The target is a YunC family protein from Desulfonatronospira sp., possibly a single domain of it.

Target sequence: MEECGQVIIDGKTYRYVDFPTPRTKLLVIRGGKGILGCGYFNMSVAEKIDEALAIVRGVQSVEDMLEAEVRKVSPAARELGVTPGMTGRQAMQLMA

Starting nanobody, numbered sequentially along the chain: EVQLVESGGGLVQAGGSLRLSCVASGIGANLDKTAWYRQPPGNERDWVATIVGDLIIYADSVKGRFTVSRDNAKNTLYLQMNSLEPEDTATYYCWDFKRKIWGQGTLVTVSS

Modelled complex:
């Protein structure tokens, strides 16, 4: 039932939001240096505020996000080493 | 100014091994946040592996066959490539995330 929770990734604890909408879900995992977001997240906004954002698509759970391929990466996330083609788990390790 | 120079490329038969080097030179040069990429003939550059501090991560296509290591005393990043396949044929580049610079590349050709 909780729409917020915690997930352990390689021994570190991260907070997440899993919020259902009428048609899909809003999913995000918060790292220490940036966020892993679902397709609802706006890359142009992340660029303007210098947010480290990596986007995965086609995900229905936090576990899906960790296994999904990163599709878009903001400039701040690229400076941390995040690149398209990584898994969400790998991106979270760089944004820890 | 910092420069990256890759070396160690060449022709190798499928199943073989090759070790690439990326040497960083210049004042302030280091390999703290660095990656290996490759560009197959006629194709886009593909991510191979990233090293940030002591974290090393690999693309799924090379995991288990390729190993990255670093010698900070020599400002050199290595890519050990084992069990090479023809699909590994590419020009290999190192990339410095902080300075946003590429090396010139070193060609690896894997024959069947």
């Amino acid at each position: 039932m909780e729409e917020c929770g915690q997930v352990i990734i390689d021994g570190k604890t991260y907070r997440y939001v899993d919020f259902p909408t009428p048609r899909t879900k809003l999913l995000v995992i918060r790292g220490g240096k940036g966020i892993l977001g679902c397709g609802y997240f706006n890359m142009s906004v992340a660029e303007k505020i210098d947010e480290a954002l990596a986007i995965v698509r086609g995900v229905q759970s936090v576990e899906d996000m960790l296994e999904a391929e990163v599709r878009k990466v903001s400039p701040a996330a690229r400076e941390l080493g995040v690149t398209p083609g990584m898994t969400g788990r790998q991106a979270m390790q760089l944004m820890a | 100014e910092v420069q990256l120079v890759e070396s160690g490329g060449g022709l190798v038969q499928a199943g073989g091994s090759l070790r690439l080097s990326c040497v960083a030179s210049g004042i302030g040069a280091n390999l703290d946040k660095t990656a290996w990429y490759r560009q197959p003939p006629g194709n886009e550059r593909d991510w191979v592996a990233t090293i940030v501090g002591d974290l090393i991560i690999y693309a799924d296509s090379v995991k288990g066959r390729f190993t990255v290591s670093r010698d900070n005393a020599k400002n050199t990043l290595y890519l050990q490539m084992n069990s090479l396949e023809p699909e590994d044929t590419a020009t290999y580049y190192c990339w410095d995330f902080k300075r946003k610079i590429w090396g010139q590349g070193t060609l690896v050709t894997v024959s069947s």

All structures are computed, and the effect of each swap is inferred from those predictions rather than measured.

What happens when the binder's CDR2 takes two swaps, valine 52 to isoleucine and isoleucine 57 to valine? Neither old residue has known contacts, because the starting design cannot be placed reliably on the target.

Result: The pair is predicted to weaken binding. The variant's placement is also uncertain, which makes the comparison tentative and leaves no contacts to explain it.

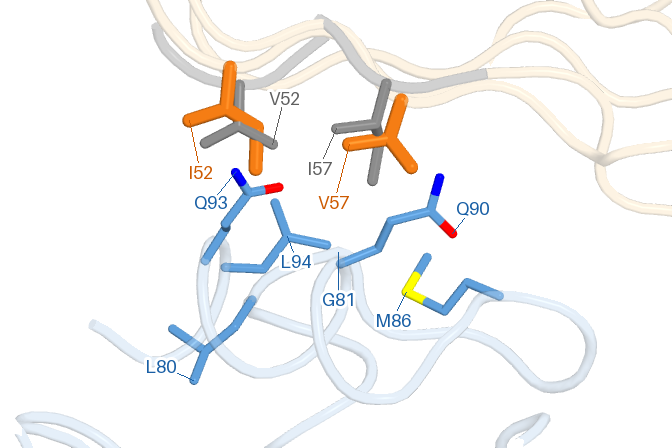
Valine 52 to isoleucine and isoleucine 57 to valine near target Gly81, Met86 and Leu94, with old side chains gray, new ones orange and target residues blue. In every panel, a dashed line is a polar contact in that particular model; a bond that most other predictions lack is treated as absent in the text.

What if isoleucine 57 to valine is paired with phenylalanine 97 to glutamine in CDR3, where contacts are equally unknown?

Result: This variant is expected to be a weaker binder, again without a trustworthy pose. Neither swap can be singled out.

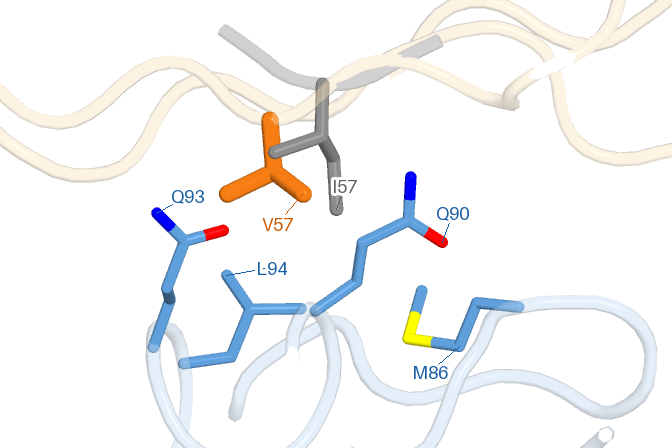
Isoleucine 57 to valine, with target Met86, Gln90, Gln93 and Leu94.

How does isoleucine 57 to serine fare alone, putting a small polar group in place of a hydrophobic one with no established partner?

Result: Predicted binding weakens. Hydrophobic bulk may be useful here, but with no settled pose that is only a guess.

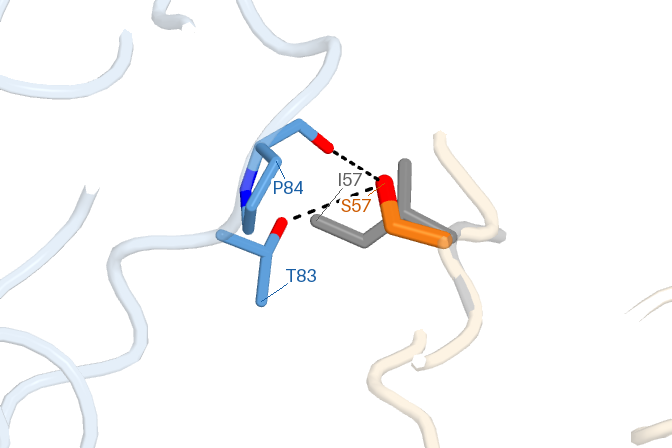
Isoleucine 57 to serine near target Thr83 and Pro84, with the old binder overlaid on the new pose.

What comes of threonine 50 to isoleucine with leucine 55 to phenylalanine, at two CDR2 positions with no defined contacts?

Result: Together they are predicted to weaken binding. Both add hydrophobic bulk, but the complex stays too uncertain to show a cause.

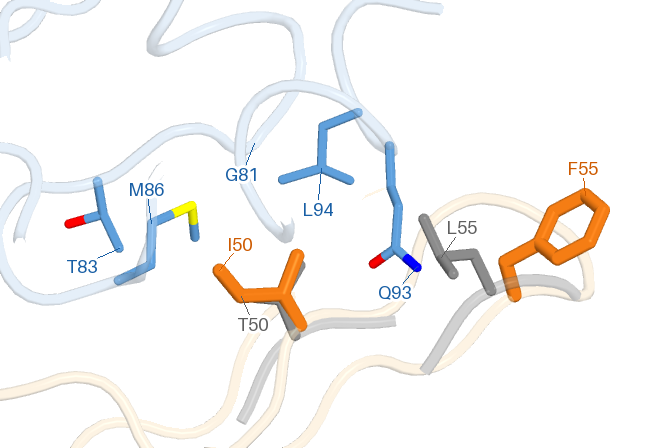
Threonine 50 to isoleucine and leucine 55 to phenylalanine, with target Thr83, Met86 and Leu94.

What about phenylalanine 97 to glycine with lysine 100 to arginine, both in CDR3 and both without known partners?

Result: A weaker binder is expected. The step removes a ring and reshapes a positive charge, but yields no dependable pose in which to judge either.

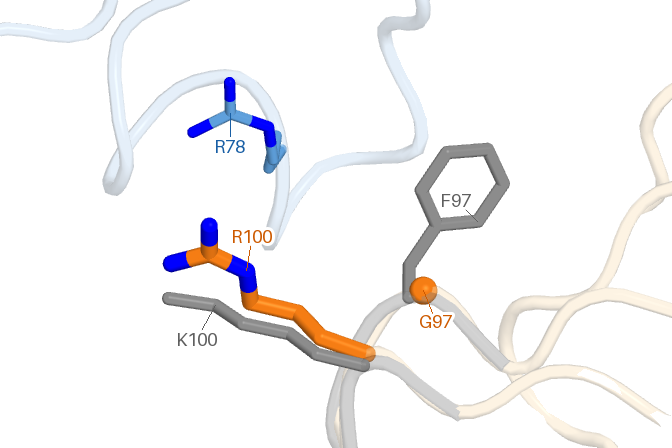
Phenylalanine 97 to glycine and lysine 100 to arginine near target Arg78, with the old binder overlaid on the new pose.

What does leucine 55 to asparagine do, at a CDR2 position whose contacts are unresolved?

Result: The polar replacement is predicted to weaken binding, with the same doubt over placement and no structural explanation. The starting sequence remains the working design.

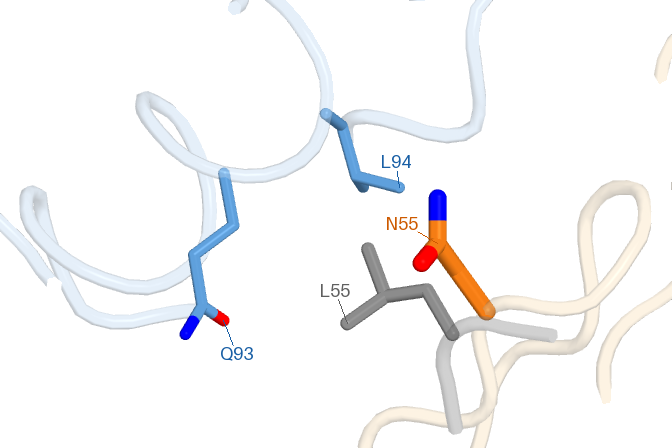
Leucine 55 to asparagine, with target Gln93 and Leu94.

What follows from isoleucine 57 to phenylalanine, which replaces a branched side chain of unknown contacts with an aromatic one?

Result: This swap is predicted to strengthen binding greatly, and it enters the working design. The binder now takes a confident pose, with Phe57 resting against target Met86 in a loop and Gln90, Gln93 and Leu94 in a helix. The broad ring probably covers the methionine, the leucine and the glutamines' carbon stems better than isoleucine can.

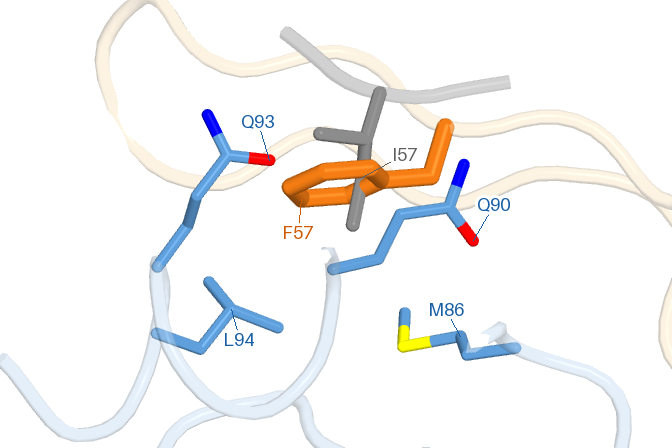
Isoleucine 57 to phenylalanine, with target Met86, Gln90, Gln93 and Leu94.

How does the design respond to phenylalanine 97 to isoleucine with lysine 100 to asparagine? Binder Phe97 lies against target Arg78 and Gly81, while Lys100 forms a salt bridge with target Glu79.

Result: The variant is expected to be a stronger binder, and both swaps are kept. Ile97 retains the ring's partners, reaches Thr83 and makes a backbone hydrogen bond to Arg78. Asn100 gives up the salt bridge and leans on Arg78. Elsewhere, binder Tyr37 gains a hydrogen bond to the target's Pro84 backbone, Lys33 meets Glu79 and Leu80, and Trp47 leaves Thr83. A closer fit around Arg78 may outweigh the lost charge pair, though neither swap can take the credit alone.

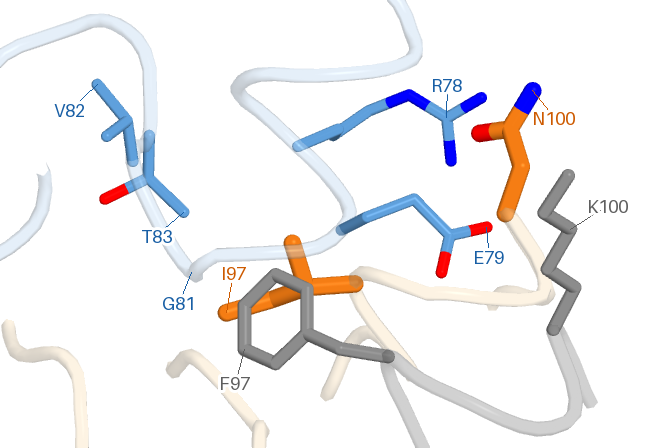
Phenylalanine 97 to isoleucine and lysine 100 to asparagine, with target Arg78, Glu79, Gly81 and Thr83.

What is the effect of isoleucine 97 to leucine? Binder Ile97 touches target Arg78, Gly81 and Thr83, and its backbone hydrogen-bonds to Arg78.

Result: Leucine is predicted to strengthen binding and joins the working design. It keeps the same contacts, while binder Lys33 loses its packing against Glu79 and Leu80, and Lys98 loses a backbone hydrogen bond to Arg78. The contacts do not explain the gain. Perhaps leucine, branching farther from the backbone, fits more comfortably.

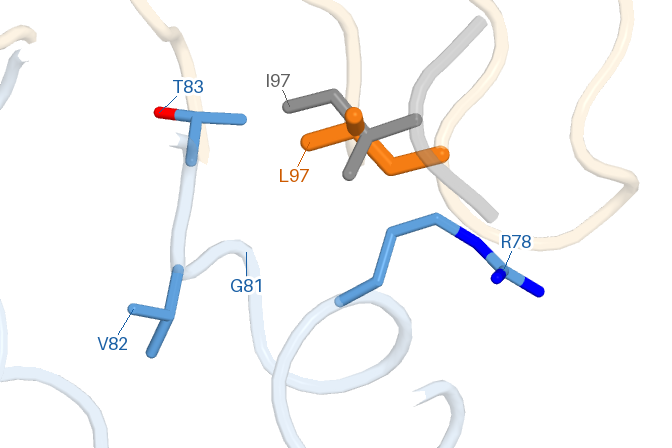
Isoleucine 97 to leucine, with target Arg78, Gly81, Val82 and Thr83.

What happens with threonine 50 to glycine? Binder Thr50 hydrogen-bonds to target Thr83 and sits against Met86.

Result: Predicted binding weakens sharply. Gly50 makes no lasting contact, and binder Phe57 loses Met86. New contacts from binder Trp47 and Tyr58 to Gln90, and from Lys33 to Glu79, do not compensate. Threonine probably suits this spot by offering both a hydroxyl for Thr83 and a small nonpolar surface for Met86.

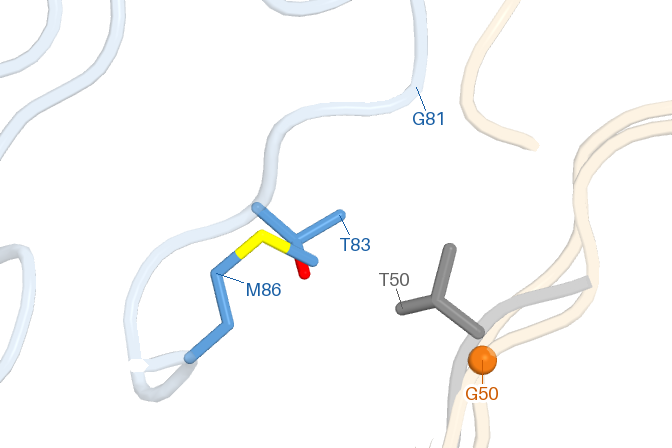
Threonine 50 to glycine, with target Gly81, Thr83 and Met86.

How does lysine 33 to tyrosine play out in CDR1, where Lys33 hydrogen-bonds to the backbone of target Glu79?

Result: A much weaker binder is expected, and the pose becomes unreliable. Lysine's flexible, positive tip suits a backbone carbonyl at the end of a helix, and a stiff, neutral ring may be unable to take its place.

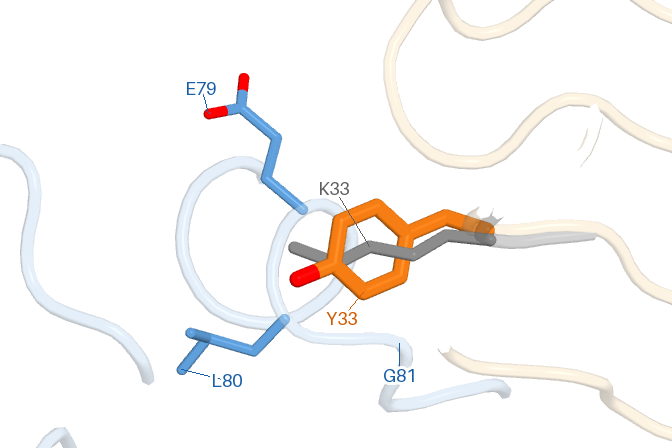
Lysine 33 to tyrosine near target Glu79, Leu80 and Gly81, with the variant overlaid on the earlier pose.

What if lysine 33 to arginine comes with phenylalanine 57 to threonine? Binder Lys33 bonds to the target's Glu79 backbone, and Phe57 now covers Met86, Gln90 and Leu94.

Result: The combination is predicted to weaken binding greatly. Arg33 preserves the hydrogen bond and adds contact with Leu80, but Thr57 only grazes Met86 and Gln90. Binder Thr50 also loses Met86, while Trp47 gains a hydrogen bond to Thr83. The missing ring is a plausible cause, although this step cannot separate the swaps.

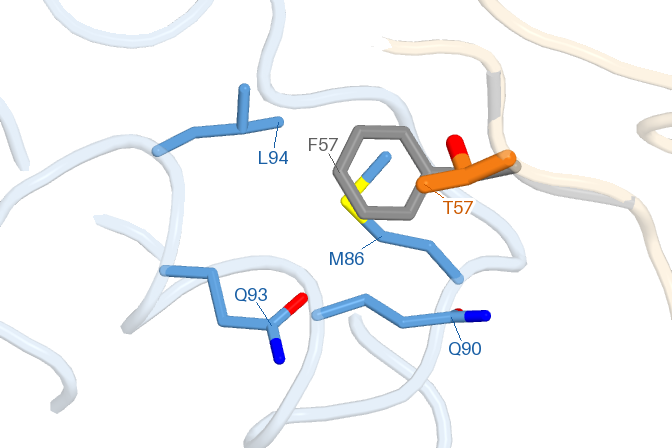
Phenylalanine 57 to threonine, with target Met86, Gln90, Gln93 and Leu94.

What comes of leucine 97 to threonine with asparagine 100 to arginine? Both old residues touch target Arg78, and Leu97 also bonds to it through the backbone and meets Gly81 and Thr83.

Result: This variant is expected to be a far weaker binder. Thr97 loses the hydrogen bond and only brushes leucine's partners, while Arg100 brings a positive charge up against Arg78. Binder Trp95 comes away from Arg78, Thr83 and Pro84, though Lys33 gains contact with target residues 79 to 81. Poorer packing and charge repulsion could both contribute.

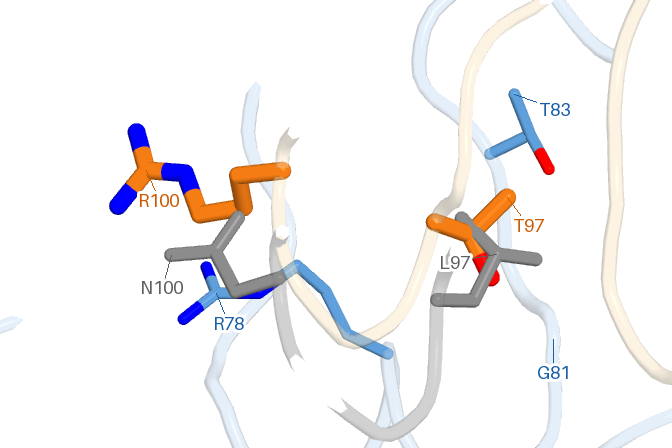
Leucine 97 to threonine and asparagine 100 to arginine, with target Arg78, Gly81 and Thr83.

What does phenylalanine 57 to valine do, given that the ring spans target Met86, Gln90 and Leu94?

Result: It is predicted to weaken binding. Val57 reaches only Gln90, and binder Val52 loses touch with Gly81. Being hydrophobic seems insufficient here without the size to bridge loop and helix.

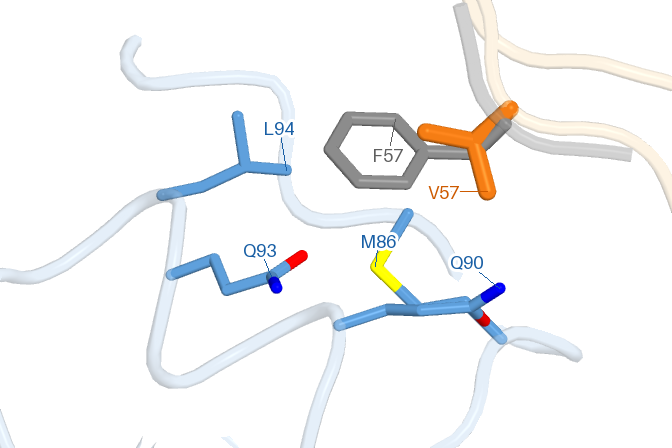
Phenylalanine 57 to valine, with target Met86, Gln90, Gln93 and Leu94.

How do threonine 50 to histidine and asparagine 100 to threonine fare together? Binder Thr50 engages target Thr83 and Met86, and Asn100 rests on Arg78.

Result: Much weaker binding is predicted, and no credible pose remains. Histidine may crowd the space that threonine fills, but the swap at 100 could also be responsible.

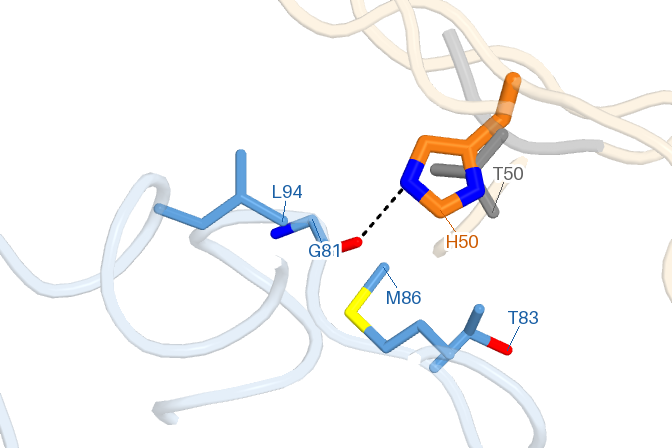
Threonine 50 to histidine, with target Gly81, Thr83, Met86 and Leu94.

What about leucine 55 to methionine, where binder Leu55 makes only glancing contact with target Leu94?

Result: Predicted binding is essentially unchanged, so the working design keeps leucine. Met55 skims Leu94 just as lightly, and binder Thr50 loses its Met86 contact. This position probably lies at the rim, where either side chain will do.

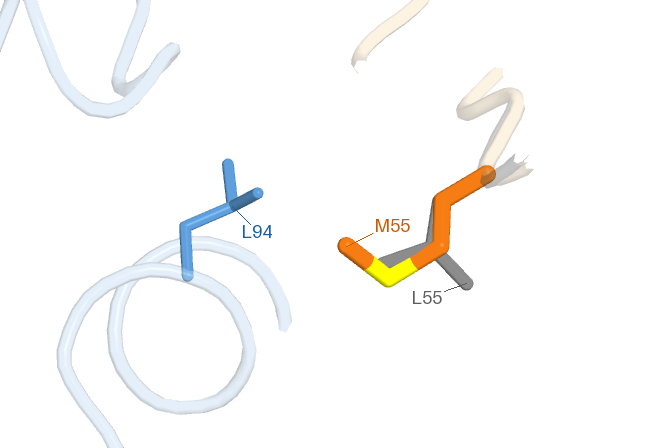
Leucine 55 to methionine, with target Leu94.

The best design overall carries isoleucine 57 to phenylalanine, phenylalanine 97 to leucine and lysine 100 to asparagine. It has a confidently modelled interface and is expected to be a far stronger binder than the start.

Final sequence: EVQLVESGGGLVQAGGSLRLSCVASGIGANLDKTAWYRQPPGNERDWVATIVGDLIFYADSVKGRFTVSRDNAKNTLYLQMNSLEPEDTATYYCWDLKRNIWGQGTLVTVSS

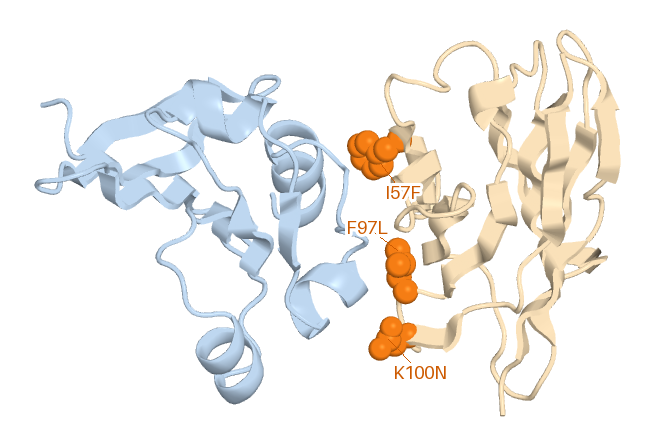
The whole final complex, with the target pale blue, the binder pale orange and side chains that differ from the start as orange spheres.

For this target, the predictions favor a large aromatic side chain at binder position 57, spanning target Met86, Gln90 and Leu94. At 97 they favor leucine over isoleucine, lying against Arg78, Gly81 and Thr83, with neutral Asn100 beside Arg78. Thr50 supplies a compact hydrogen-bonding side chain for Thr83, and Lys33 a long, flexible donor for the Glu79 backbone. Binder Tyr37, Trp47, Val52 and Trp95 complete the modelled interface, largely along the target's loop from Gly81 to Met86.

The predictions argue against small side chains at 57, glycine at 50 and tyrosine at 33. Histidine at 50, threonine at 97 and a positive charge facing Arg78 also look best avoided, though that evidence comes only from paired swaps.